The target was the transcription antitermination protein RfaH from Pseudoalteromonas.

Its sequence: MINQRQWFVVYTKANCEKKLAEQVNKLQSGCEAFLPAIEKTKQWSDRVKVVTTPLFKSYVFVYIDGNEFQQLKRFAGFVSYIKFNNAPAVISPKEIEKIKRCVLHGHIVDVLTKRLVKGAAVEIISGSLKGYQGTLVERRSQKLVAVEVEGLEQSMVLTLPIELLKPVTEG

The starting minibinder: ARRELEELRRRQERERRAFARAGLLSPEGREALGDLESYLEQALRSPSAQTVAIARAFFRGSMGAVREAAERVRRERRRRQ

Predicted complex (target, then binder):
Amino acid sequence: MINQRQWFVVYTKANCEKKLAEQVNKLQSGCEAFLPAIEKTKQWSDRVKVVTTPLFKSYVFVYIDGNEFQQLKRFAGFVSYIKFNNAPAVISPKEIEKIKRCVLHGHIVDVLTKRLVKGAAVEIISGSLKGYQGTLVERRSQKLVAVEVEGLEQSMVLTLPIELLKPVTEG
Amino acid sequence: ARRELEELRRRQERERRAFARAGLLSPEGREALGDLESYLEQALRSPSAQTVAIARAFFRGSMGAVREAAERVRRERRRRQ
Repeated sequence: MINQRQWFVVYTKANCEKKLAEQVNKLQSGCEAFLPAIEKTKQWSDRVKVVTTPLFKSYVFVYIDGNEFQQLKRFAGFVSYIKFNNAPAVISPKEIEKIKRCVLHGHIVDVLTKRLVKGAAVEIISGSLKGYQGTLVERRSQKLVAVEVEGLEQSMVLTLPIELLKPVTEG
Repeated sequence: ARRELEELRRRQERERRAFARAGLLSPEGREALGDLESYLEQALRSPSAQTVAIARAFFRGSMGAVREAAERVRRERRRRQ
């Protein structure tokens, strides 16, 4: 059976990500919202606080069909659908799973625009993220791996031990 | 798969013109048709049986929104008669 829903990406008003995701999850059985988040430390007053923050600010991934696509435009906090090549971006289930696994098993420290990612191509050769490819980047004298999310022009920047990596191309 | 997607694109353009000639194409309706047009253009870059099935569903949803927007235009015009 061919599935008629796809993953799209909603851009929301500031701090409306959770609210919009809840509305989508309640819309109909089969609809789904995915709001990836990571824990970050923040300096607040005279203490350090751990907060959960959206991985992609103002982005909510939504698994919806064409009718639901139009319905979401009326949801509180909805601004627009994220575009790629002048059309609503469509994110494959494989890429959604990659984000989920990176959030669960990776040590994500940042997200960068793909255009800003430069470095050697590497593959993760062991561990929970085995098989994913990325770009070896350096920030503040630390070597990191930028893993692209196809369709978004965004990369998740991970802290991984360098022994888990090999150069792409065995030649 | 390309043939089916091209047919949907031609249908979308015919529908746009029909609603426009009838004076029933509101900003909301134009946006829904624009979404459909953009989606079909993207789908034509990578045609497949799955892409056709999804595009047909997307077409149906978009046309539903267009028809709803058109009905609102009709109601507004009746109130002004």

All structures here were computed rather than measured, so every effect on binding should be read as a prediction.

We began with two binder edits, S38G and R60A, and predicted binding improved. S38, on helix 2, had hydrogen-bonded to the backbone of target N86 and rested against A87, whereas glycine only grazed them. Position 60, on helix 3, hardly reached the target before or after. Meanwhile, binder D35 gave up a hydrogen bond to target Q70 and gained a salt bridge to K83 and contact with P88. That exchange may have helped, though neither edit could be credited alone. Both went into the baseline, the best design so far.

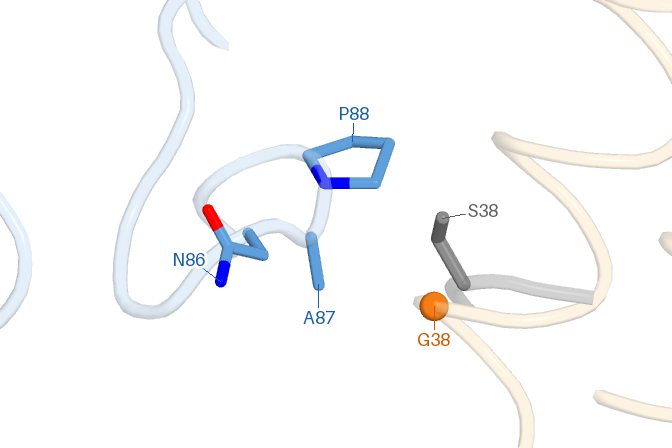
Binder edit S38G, with the old residue in gray, the new one in orange, and target N86, A87 and P88 in blue. Each close-up shows one of several predicted models, with close polar atoms joined by dashes; the text counts only contacts that most of the models share.

The next step was I54Q, on helix 3, and predicted affinity was higher. Isoleucine had lain against target Q4 and Q6. Glutamine kept those contacts and added a hydrogen bond to Q6, so an amide seemed to suit this polar patch better than a hydrocarbon. Although binder D35 lost its contact with target P88, the edit was carried forward.

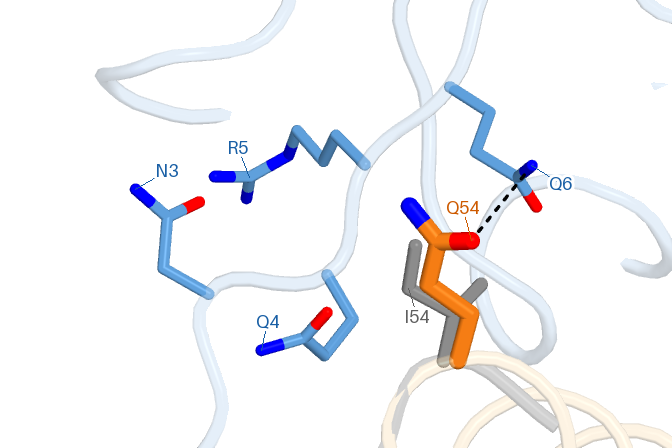
Binder edit I54Q beside target N3, Q4, R5 and Q6.

Then came G61I, which was predicted to weaken binding greatly. This helix 3 glycine had just brushed target G66, N67 and Q70. The variant could not be placed reliably, so its contacts were unknown, but a branched side chain plausibly needed room that the closely approaching helices did not offer. The baseline kept its glycine.

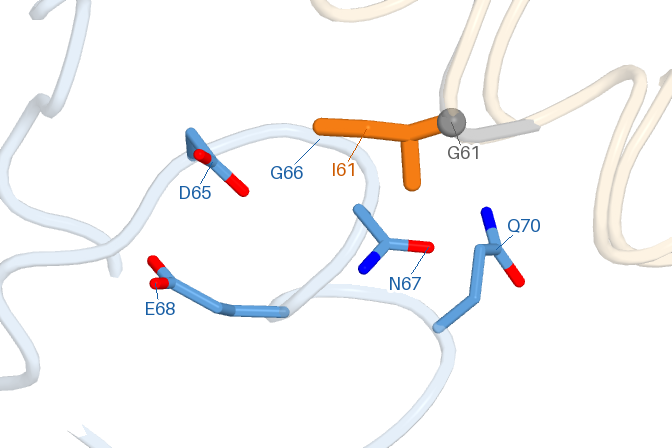
Binder edit G61I, laid onto the baseline pose, near target G66, N67 and Q70.

With E28D and F58V together, predicted affinity was far lower, and the pair was dropped. Binder E28 had formed a salt bridge with target R74, while F58 had nestled against target F8, G66 and F69. No dependable arrangement emerged for the variant. Both replacements were shorter, so lost reach toward the charge, the aromatic patch or both was a reasonable explanation.

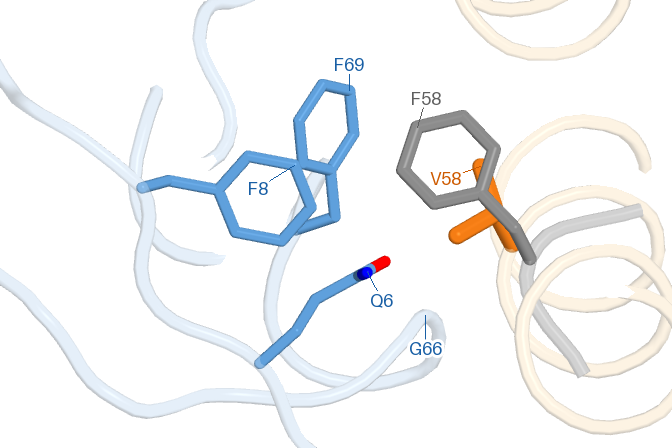
Binder edit F58V with target Q6, F8, G66 and F69.

The following step paired D35H with Q54H, and the modelled interface deteriorated badly. Binder D35 had sat against target F69 and formed salt bridges with K73 and K83, while Q54 had hydrogen-bonded to target Q6. Histidine lacks the negative charge that complements those lysines, making D35H a natural suspect, but the variant's placement was too uncertain to confirm it. Neither edit stayed.

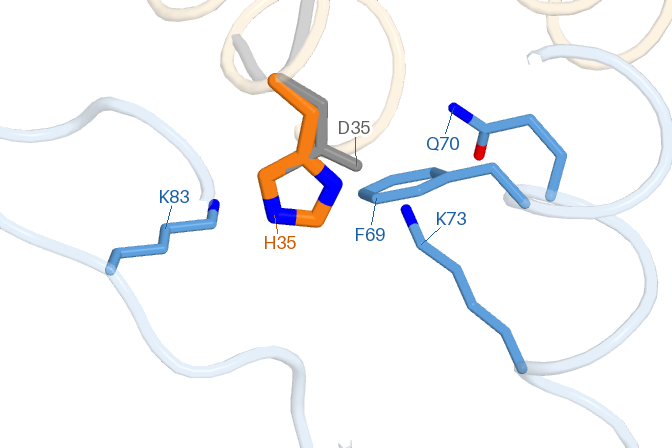
Binder edit D35H, overlaid on the baseline pose, with target F69, Q70, K73 and K83.

Next, Q54R and A57N were together predicted to strengthen binding. Like glutamine, R54 lay along target Q4 and Q6, but its hydrogen bonding moved from Q6 to the backbone of Q4 and R5. Where A57 had touched target Q4, N57 rested against and hydrogen-bonded to D65, and its backbone bonded to that of target N67. Binder Y39 lost its packing against target Q6. The richer polar network probably explained the gain, although each edit's share was unknown. Both joined the baseline.

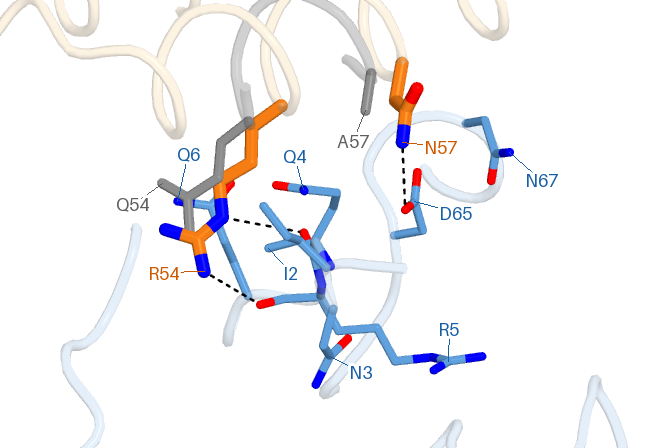
Binder edits Q54R and A57N with target Q4, R5, Q6, D65 and N67.

After A32R and S62D, predicted binding was sharply reduced. Both original residues had met target Q70, A32 through packing and S62 through a hydrogen bond. The variant had no trustworthy placement. A long arginine may have crowded that glutamine, or aspartate may have brought a charge where a neutral hydroxyl fitted better. The baseline stood.

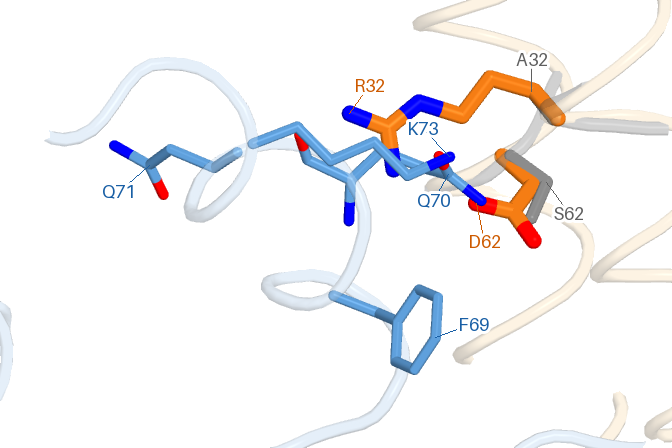
Binder edits A32R and S62D, laid onto the baseline pose, near target F69, Q70, Q71 and K73.

R54H on its own left predicted binding essentially unchanged. Histidine still lay against target Q4 and Q6, and it replaced arginine's hydrogen bonds with bonds to Q6 and the backbone of N3. Binder N57 lost its packing against target D65. One polar arrangement apparently substituted for another, and the baseline retained arginine. This also pointed toward D35H as the problem in the earlier histidine pair, although position 57 had changed since then.

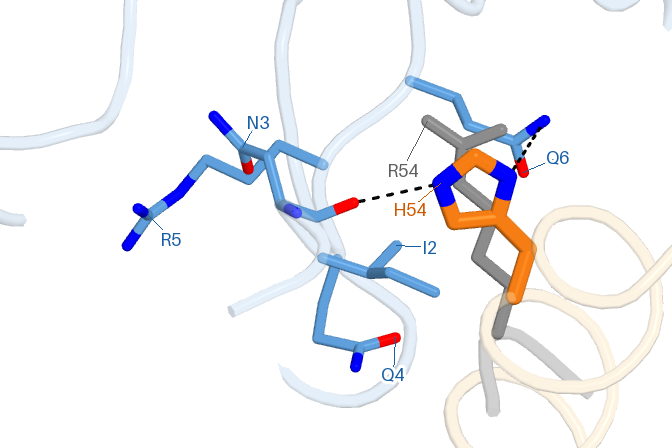
Binder edit R54H beside target I2, N3, Q4, R5 and Q6.

When Y39T was combined with F58L, predicted affinity was much lower. Binder Y39 had hydrogen-bonded to target Q6 and leaned on F8, but threonine merely skimmed A87 and P88. L58 still reached target F69 but lost F8 and G66. Nearby, binder R54 gained contact with target V90 while losing its Q4 packing and R5 bond, and N57 bonded to the Q4 backbone. Removing both rings probably left the aromatic patch poorly covered. The edits were set aside.

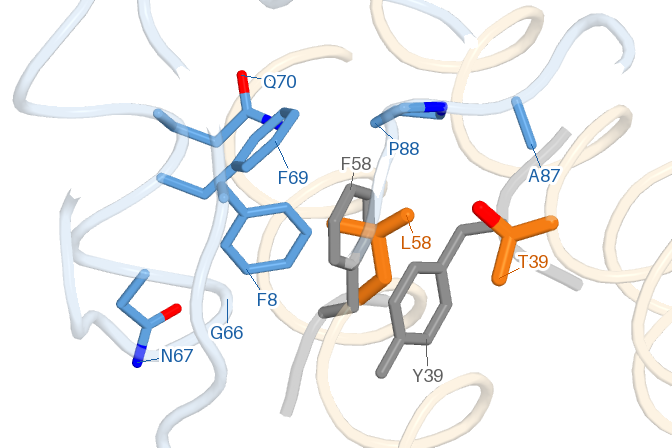
Binder edits F58L and Y39T with target F8, G66, F69, A87 and P88.

The step with D35T and G38Y made the modelled interface deteriorate severely, and it was not kept. In the baseline, binder D35 touched target F69, hydrogen-bonded to Q70 and paired with K73 and K83, while G38 skirted the loop from N86 to P88. The variant could not be positioned with confidence. Threonine removed the charge and tyrosine added bulk beside the loop, and either could have been responsible.

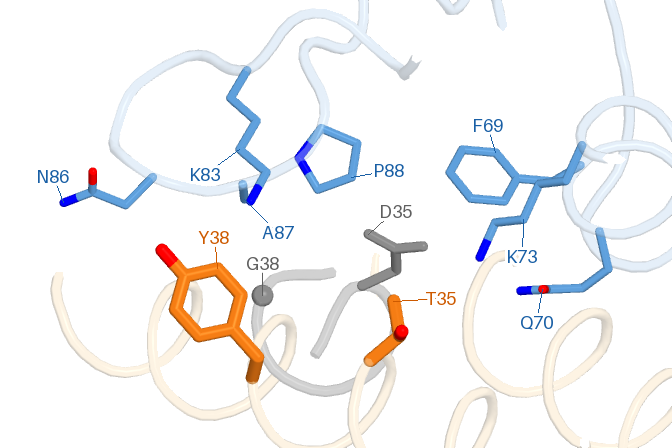
Binder edits D35T and G38Y with target K73, K83, N86, A87 and P88.

F58S, made alone, was predicted to weaken binding drastically. No reliable complex emerged, but a small polar serine was unlikely to replace a phenyl ring against target F8, G66 and F69. With no accompanying edit, this step tied the loss directly to position 58, and phenylalanine remained.

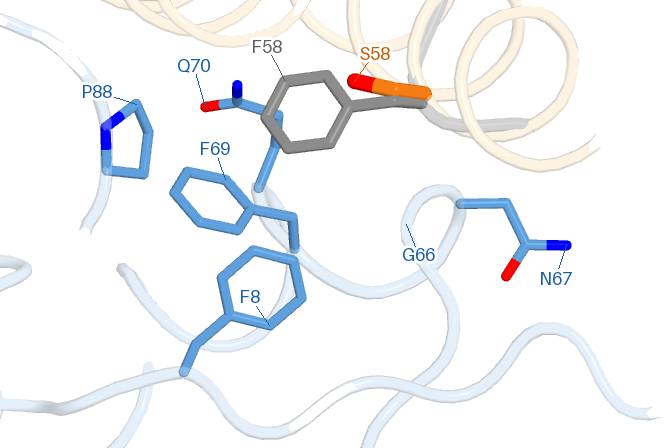
Binder edit F58S, superimposed on the baseline pose, with target F8, G66 and F69.

For R54T with N57Y, predicted binding was greatly reduced. T54 touched only target Q6, losing arginine's bonds to the backbone of Q4 and R5. Y57 lay against target Q4 and D65 but lacked asparagine's bonds to D65 and N67. Binder Y39 regained packing against target Q6. Contact alone, it seemed, could not replace hydrogen bonding on this polar surface, and the baseline held.

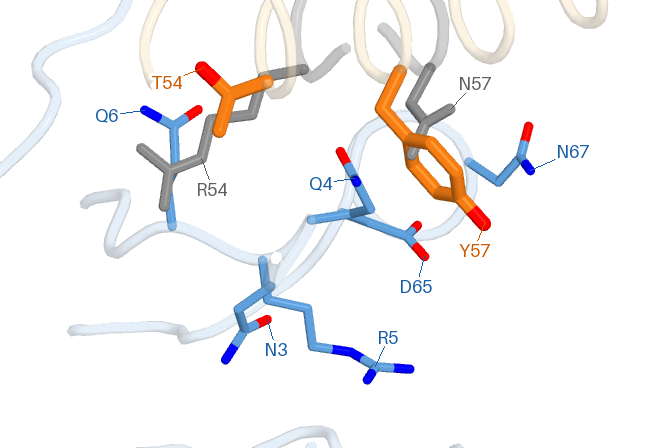
Binder edits R54T and N57Y near target Q4, R5, Q6, D65 and N67.

E31Y and F58T came next, and predicted affinity was far lower. Binder E31 had formed a salt bridge with target K73, and F58 had covered the aromatic patch. Now the binder sat differently altogether, with Y31 against target K42 and W44, and T58 scarcely reaching A14 and K57. Losing the charge and the ring together may have released it from the original site. Neither edit was retained.

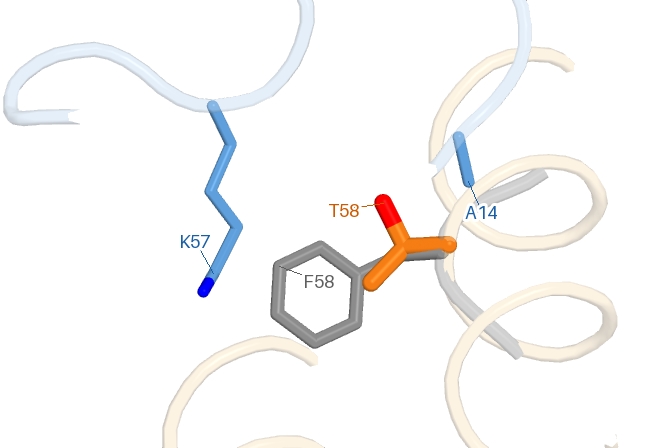
Binder edit F58T, with the old binder laid onto the new pose, near target A14 and K57.

With F58W and G61H, the modelled interface deteriorated substantially. Tryptophan kept phenylalanine's contacts with target F8, G66 and F69, and H61 pressed against G66 and N67, where glycine had only grazed N67 and Q70. Binder Y39 gained packing against target Q6, and N57 lost it against D65. These contacts did not explain so large a drop, though crowding by the bigger side chains was possible. Both were discarded.

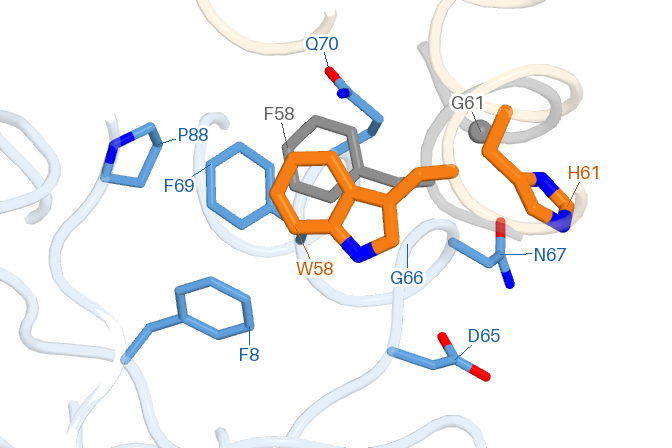
Binder edits F58W and G61H with target F8, G66, N67 and F69.

Another step joined D35N to N57E, and predicted binding was heavily reduced. The variant's position on the target was uncertain. Asparagine preserved the shape of binder D35 but not its charge toward target K73 and K83, while glutamate put an acid where N57 had bonded to the acidic target D65. Lost attraction, new repulsion or both could have been the cause. The baseline stayed as it was.

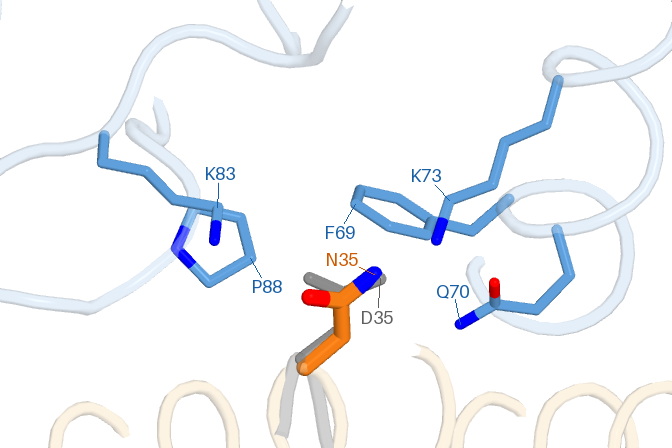
Binder edit D35N, laid onto the baseline pose, with target F69, Q70, K73 and K83.

The best design overall therefore carried S38G, I54R, A57N and R60A relative to the start, and its predicted affinity was far higher, with a confidently modelled interface.

Its sequence: ARRELEELRRRQERERRAFARAGLLSPEGREALGDLEGYLEQALRSPSAQTVARARNFFAGSMGAVREAAERVRRERRRRQ

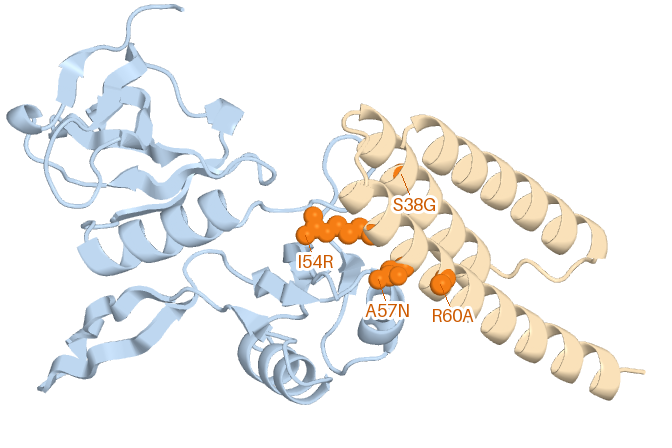
The whole final complex, with the target in pale blue, the binder in pale orange, and side chains that differ from the start as orange spheres.

So what did this target want from a binder? The predictions favored an aromatic center, with binder F58 against target F8, G66 and F69, supported by Y39. Every variant that replaced F58 fared much worse, though only serine was tested alone. Beside that center, they favored keeping acids opposite the target's positive charges: D35 toward K73 and K83, E31 toward K73, and E28 toward R74, all on evidence from paired edits.

At the polar edge, the predictions favored hydrogen-bonding side chains: arginine or histidine at binder position 54 for the target's N-terminal stretch, and asparagine at 57 for target D65. Where the surfaces came close, they favored the binder's small A32, G38, G61 and S62, with the clearest evidence at 61. The things to avoid, by these predictions, were shrinking the aromatic center, removing the charge at 35, placing an acid opposite target D65, and adding bulk where the target left little room.